Researcher: The target is a very short patch repair endonuclease from Cellvibrionales: MTDIVDKSTRSQMMSRIRGRDTKIEVRVRKALWHKGFRYRIPSQRNYLGLPGIPDLVFPKHRAVILLNGCFFHGHDCHLFRLPGQNRETWSKKIRDNRERDVRFGRIRRQKGWKTLTIWECALRGKSKLPFDYVIRVTTDWLLLDTMDASIEGAQK

The starting design is a 66-residue minibinder: QKFNLKFKNKEEFKAYFQRQVNRFFEEVKELTRQGKIKEAKELYEKQIKRYKEMRKFYMEQFAKQQ

Predicted structure:
């Protein structure tokens, strides 16, 4: 049985999206590092007992920062659009991702970790916020004794 | 920077502080979502210094009560 990997156009689109997300991740990481915040980037599941593989882990602050793509996580914003083809397959993937996000968030809270989610729409596109502002809110959030939070793009 | 509230212990202050800071972050987030970025930044800069001073003030008091 030979598997054919078709849908090269869709795969190419997804590769470009992942490339943009990587560039944004590097920019955020560099800004935080330059401000003196030291993080770990886990490569395996269950790092420090955390579910999944979080983007950035700050053990000193018992904090996790997630850099979520709006499409893959089904964020209600202008960057979220289901494709015309394979809509049911994509809808299931996104629904599964959202359910996993909720479950992982609950586990992190149960273990005493706080989570900040920075949505893609806050970092790029017409809804993006000033980058220095996002970083300042992020670093103040890290330092304050507070709860889960999110940063979303401007709109609506 | 006068802080007049009294707290029974550190845990009571932390709970109060968490509620205040969460409310503040949500207010900033809502202004941001409305596209009122200047207003969000102005509110942020006005209030964040006060919250940092509040935390320092009360946590130092609890450290002295050991």
């Amino acid at each position: 049985m030979t598997d054919i990997v078709d849908k090269s156009t869709r795969s190419q689109m997804m590769s470009r999206i992942r490339g943009r997300d990587t560039k944004i991740e590097v920019r955020v990481r560099k800004a935080l590092w330059h401000k003196g915040f030291r993080y770990r980037i886990p490569s395996q599941r269950n790092y420090l007992g955390l579910p999944g593989i979080p983007d950035l882990v700050f053990p000193k602050h018992r904090a996790v920062i997630l850099l979520n793509g709006c499409f893959f996580h089904g964020h209600d914003c202008h960057l979220f659009r289901l494709p015309g083809q394979n809509r049911e397959t994509w809808s299931k993937k996104i629904r599964d991702n959202r359910e996993r996000d909720v479950r992982f968030g609950r586990i992190r809270r149960q273990k005493g970790w706080k989570t900040l989610t920075i949505w893609e729409c806050a970092l790029r596109g017409k809804s993006k916020l000033p980058f220095d502002y996002v970083i300042r809110v992020t670093t103040d959030w890290l330092l304050l004794d507070t709860m889960d939070a999110s940063i979303e793009g401007a709109q609506k | 920077q006068k802080f007049n509230l009294k707290f029974k212990n550190k845990e009571e202050f932390k709970a109060y502080f968490q509620r205040q800071v969460n409310r503040f972050f949500e207010e900033v987030k809502e202004l941001t979502r409305q596209g009122k970025i200047k207003e969000a930044k102005e509110l942020y800069e006005k209030q964040i210094k006060r919250y940092k001073e509040m935390r320092k003030f009360y946590m130092e008091q609890f450290a002295k009560q050991q």

How does it sit?

Modeller: Two binder helices lie against the target's C-terminal region. On the first, F25 packs on target V137 and W141, and K29 pairs with E152. On the second, Y44, E45 and K52 meet the target helix bearing Y133, R136 and D140. All structures and outcomes here are computed, not measured.

Researcher: Does F25G/E45R compromise binding?

Modeller: Yes, severely in the prediction, and no reliable pose emerges. Glycine removes the ring covering target V137 and W141, while arginine puts a positive charge where E45 pairs with target R136. Either could be responsible.

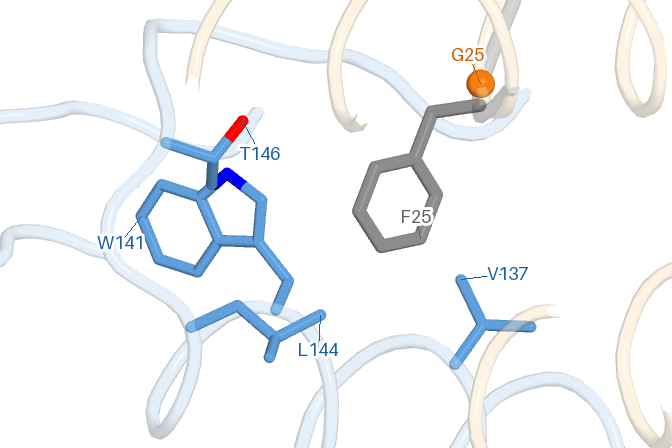
F25G on the earlier pose near target V137 and W141, with the old side chain gray, the new orange and target residues blue. The close-ups each come from a single predicted structure, whose polar contacts are dashed; the discussion ignores those that don't recur across predictions.

Researcher: Could Y44F/K52R cost the binder some grip?

Modeller: Yes, the predicted grip loosens greatly, leaving the placement uncertain. Both mutations affect partners of target D140. Phenylalanine lacks the hydroxyl that hydrogen-bonds to it, and arginine may fit the K52 salt bridge poorly despite keeping the charge.

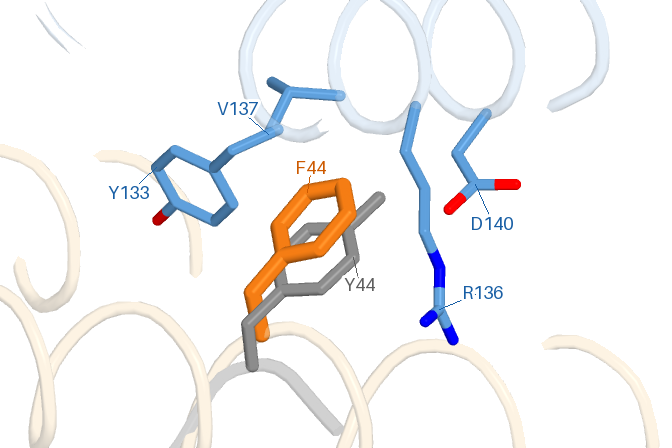
Y44F on the earlier pose, with target Y133, R136, V137 and D140.

Researcher: Is T32V/Q47K favourable?

Modeller: Yes, it is predicted to be favourable, and it becomes the parent sequence. In the first helix, V32 keeps threonine's contact with target L129 and adds A154. A methyl in place of a hydroxyl plausibly suits these nonpolar neighbours. Position 47 has no steady target contact either way, though it may still contribute.

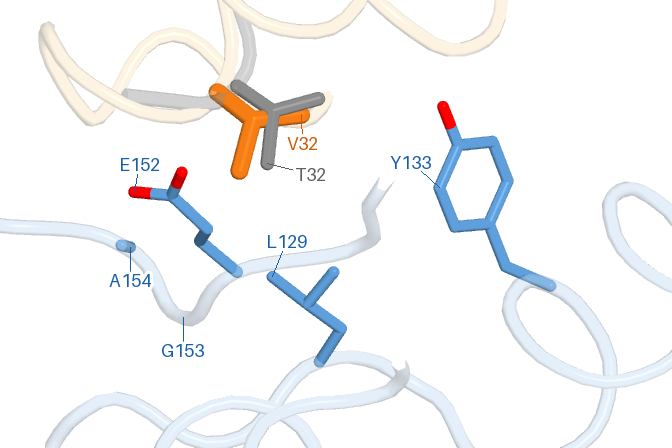
T32V, with target L129, Y133 and A154.

Researcher: Which way does affinity move with R33H/Y44Q?

Modeller: Sharply downward in the model, with no trustworthy pose. Histidine is unlikely to maintain R33's salt bridge to target E152. Glutamine can hydrogen-bond but lacks the ring that Y44 lays against target R136 and V137.

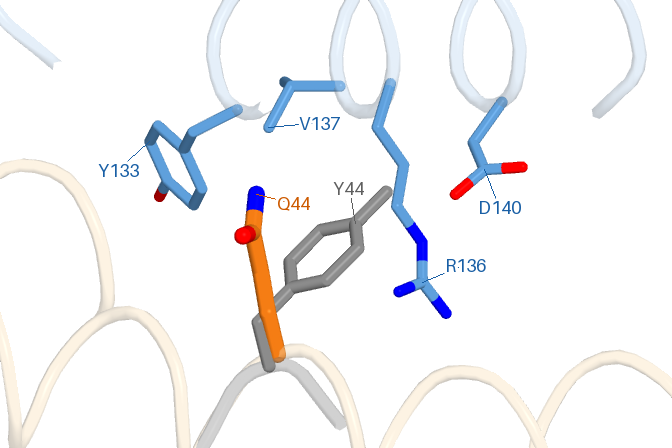
Y44Q on the earlier pose, with target R136, V137 and D140.

Researcher: Is binding enhanced by V32M/K41G?

Modeller: No, predicted binding is greatly diminished, and the pose is unresolved. Methionine may crowd the space by target L129 and A154. Glycine removes the side chain resting on target Y133 and may destabilize the second helix.

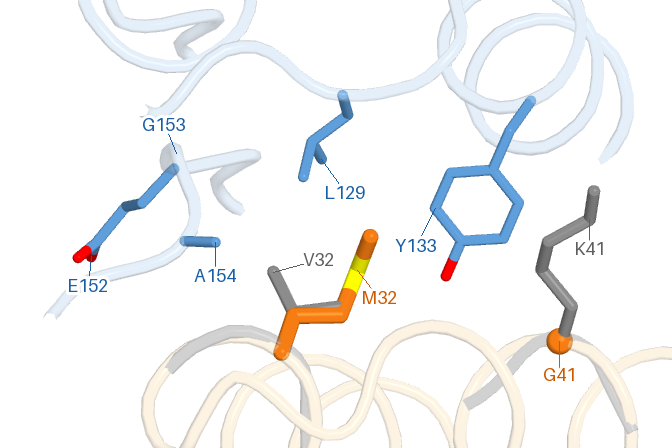
V32M/K41G on the earlier pose, with target L129, Y133 and A154.

Researcher: What would you anticipate from F17Y/K41Q?

Modeller: A large predicted improvement, making this the parent sequence. Y17 keeps the contact with target D145 but leaves L144, and binder R55 now packs on both. Q41 rests on target Y133 as lysine does, without the charge. Binder V21 loses target T146. The R55 contacts may help, but neither mutation can take sole credit.

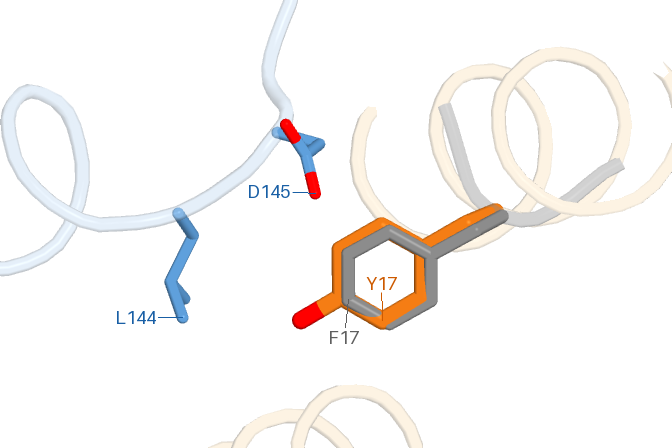
F17Y, with target L144 and D145.

Researcher: Does V32Y/Q41W compromise binding?

Modeller: Yes, the computed loss is large. Y32 trades target A154 for P130 and Y133, and W41 spreads across target D132, Y133 and R136. Meanwhile binder I37 loses A154, and R33 loses its backbone hydrogen bond to target Q155. The bulky rings seem to disturb the hold on the target's tail.

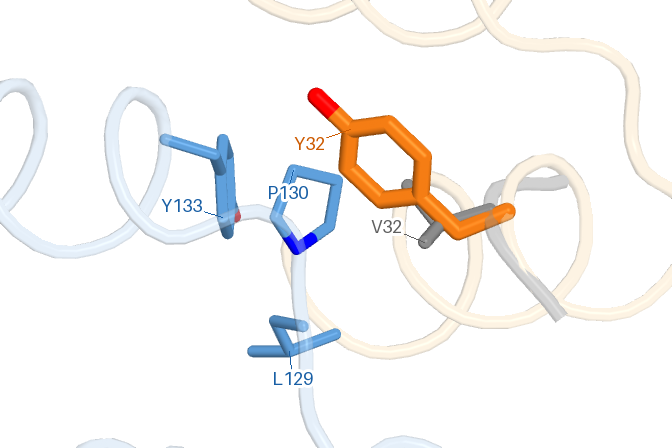
V32Y with the old binder laid onto the new pose, beside target L129, P130 and Y133.

Researcher: Could V28A/I37L cost some grip?

Modeller: Yes, the modelled grip is much looser, with no dependable pose. V28 only grazes target Y133, whereas I37 packs on target P130 and A154. Leucine is similarly hydrophobic but branches differently, so shape may matter here.

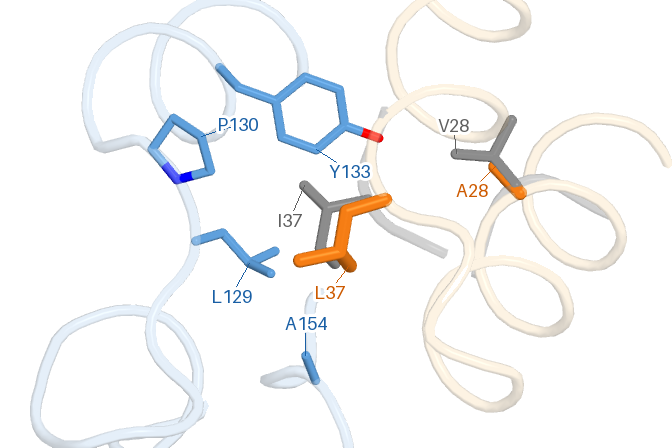
V28A/I37L on the earlier pose, with target P130, Y133 and A154.

Researcher: Is K52S/R55K favourable?

Modeller: No, it is predicted to be strongly unfavourable, and the binder has no clear placement. In the parent sequence, K52 and R55 form salt bridges with target D140 and D145 respectively, and both pack on L144. Serine loses charge and reach, while lysine lacks arginine's broad hydrogen-bonding tip.

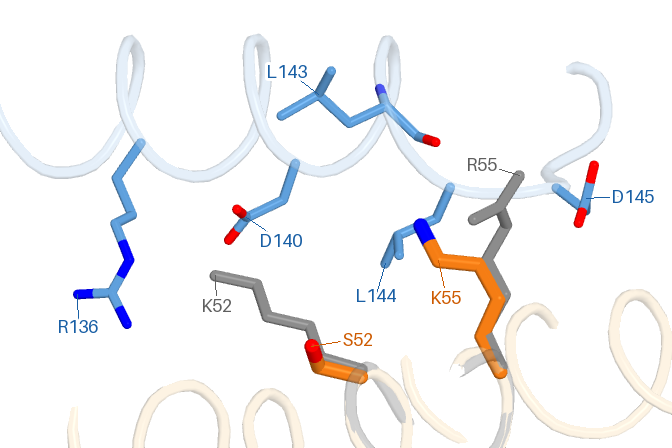
K52S/R55K on the earlier pose, with target D140, L144 and D145.

Researcher: Where does affinity go with Q18A/V28A?

Modeller: Predicted affinity stays about level, so the parent sequence stands. A18 packs on target T146 and M147, which glutamine only brushes, and A28 still grazes Y133. Binder F25 exchanges target T146 for V137, while R33 loses its Q155 bond and R55 its L144 contact. Tolerance of V28A here casts suspicion on I37L in the earlier step.

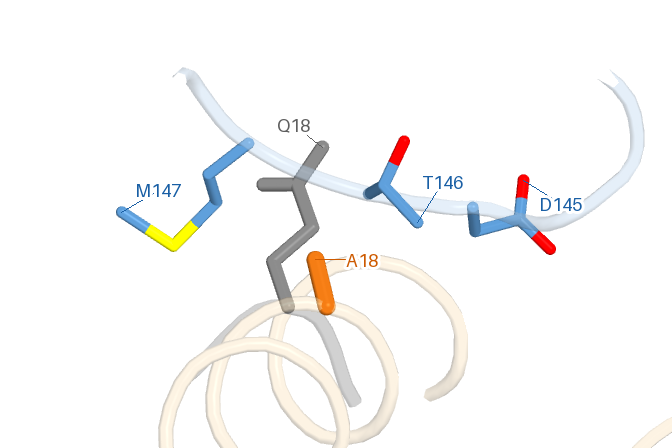
Q18A, with target D145, T146 and M147.

Researcher: Does Y17F/G35E enhance binding?

Modeller: No, the model has it much diminished. F17 contacts target L144 instead of D145, and binder R55 stops packing on D145. In the loop between the helices, E35 packs on target Q155, but R33's backbone bond to that residue disappears. The turn may need glycine's flexibility.

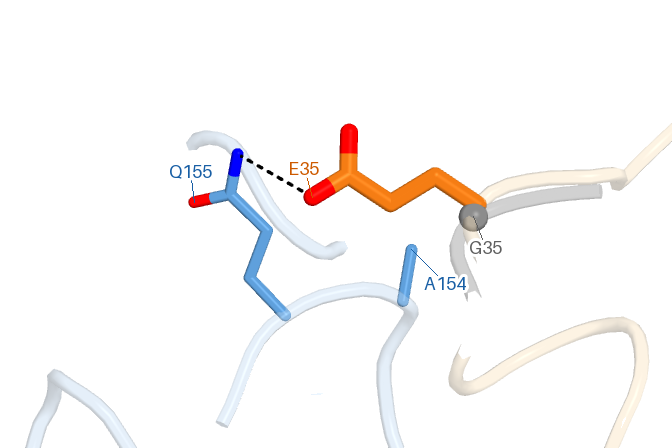
G35E, with target A154 and Q155.

Researcher: What would you expect from Q18L/K29L?

Modeller: A steep predicted decline. L18 packs on target T146 and M147, and binder N22 gains a hydrogen bond to the M147 backbone. However, L29 cannot reproduce lysine's hydrogen bond to target S150 or its salt bridge with E152, and V32 loses target A154. Those losses probably outweigh the gains.

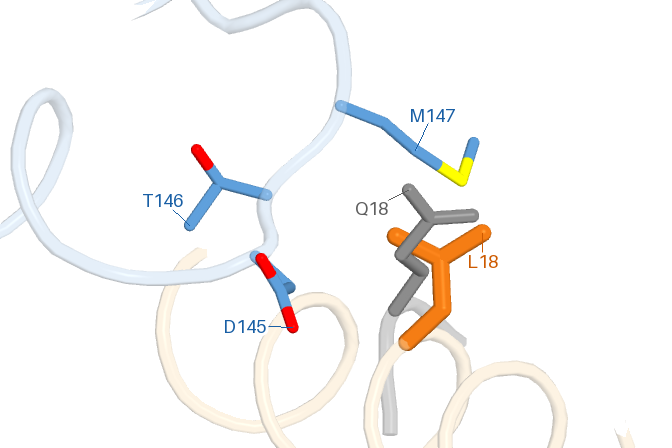
Q18L, with target D145, T146 and M147.

Researcher: Does Y17F/R33N compromise binding?

Modeller: No, in the prediction it roughly matches the parent sequence, which is retained. F17 packs on target L144 and D145. N33 packs on target Q155, and its backbone bond moves to K156. Neither the Y17 hydroxyl nor the arginine looks essential, which points toward G35E and Y44Q in the earlier losses.

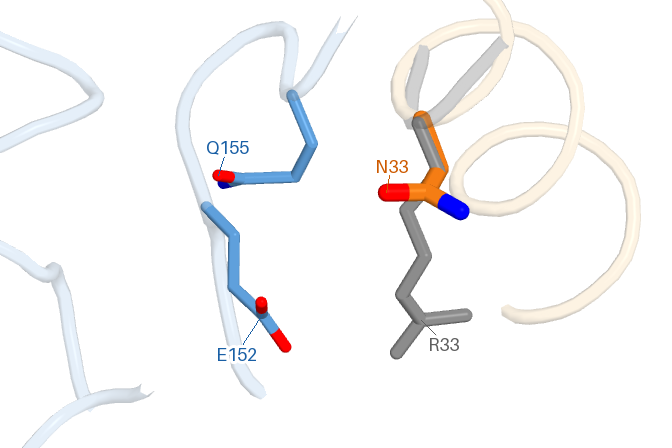
R33N, with target E152 and Q155.

Researcher: Could R33A/Y44R loosen the grip?

Modeller: Yes, the predicted grip loosens drastically and the binder adopts a different pose. A33 makes no lasting contact. R44 forms a salt bridge with target D140, but loses tyrosine's packing on Y133 and V137 and sits near the like charge of target R136, which probably repels it.

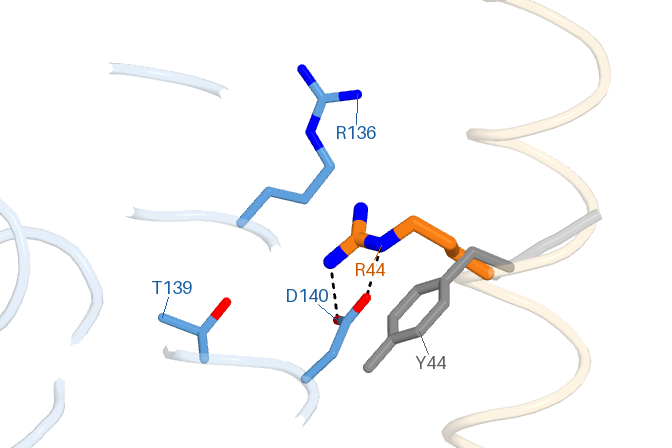
Y44R with the old binder laid onto the new pose, beside target R136, T139 and D140.

Researcher: Is Y17A/Q41K favourable?

Modeller: No, it is predicted to be unfavourable. A17 only skims target D145, and binder R55 loses target L144. K41 still packs on target Y133. Losing the ring or restoring the charge could each matter, and the contacts do not separate them.

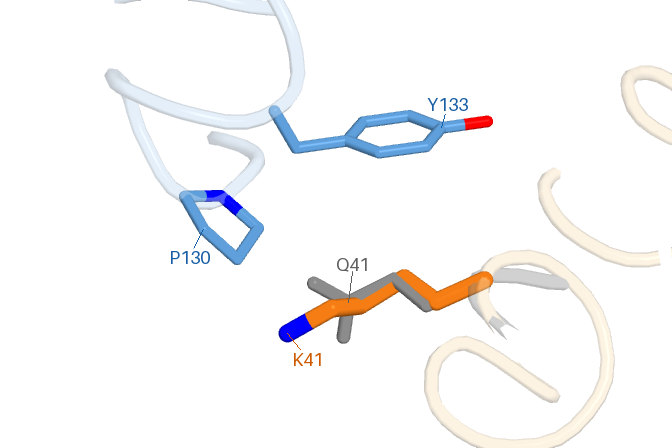
Q41K, with target P130 and Y133.

Researcher: Which way does affinity move with V28A/I48V?

Modeller: Far downward in the prediction, and the pose shifts. I48 packs on target D140, but neither the shorter valine nor A28 holds a target contact. Binder Y17 loses D145, and F25 loses W141 and T146. Since V28A is tolerated alongside Q18A, I48V is the likelier cause.

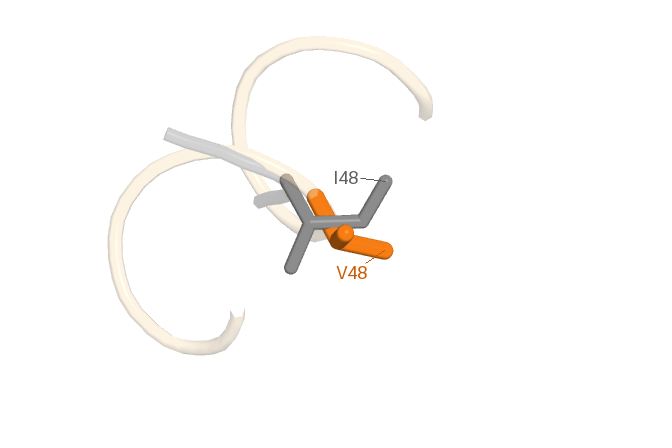
I48V, with the old binder laid onto the new pose.

Researcher: Which design is best overall?

Modeller: The one carrying F17Y/T32V/K41Q/Q47K, which has a confidently modelled interface and is predicted to bind far better than the start: QKFNLKFKNKEEFKAYYQRQVNRFFEEVKELVRQGKIKEAQELYEKKIKRYKEMRKFYMEQFAKQQ

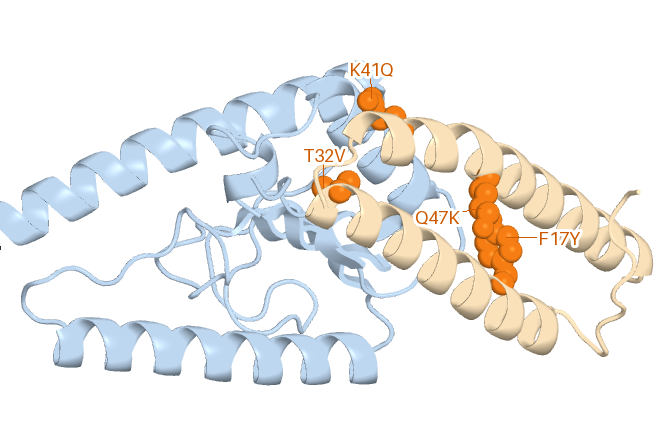
The final complex, with the target pale blue, the binder pale orange and side chains differing from the start as orange spheres.

Researcher: What does this target want from a binder?

Modeller: The predictions favour a closely fitted nonpolar surface flanked by complementary charges, though paired mutations leave each residue's role an inference. They favour aromatic F25 on target W141, compact V32 and I37 around target L129, P130 and A154, and full-length I48 against target D140. Binder Y44 offers both a ring for target Y133 and V137 and a hydroxyl for D140. The best designs also combine an aromatic residue at 17 with glutamine at 41.

The favoured binder-to-target salt bridges are K29 to E152, E45 to R136, K52 to D140 and R55 to D145. Binder positions 18, 28 and 33 allow some variation. The predictions argue against bulky residues at 32 and 41, glycine in the helices, replacing loop G35, positive charge beside target R136, and trading salt bridges for hydrophobic contact.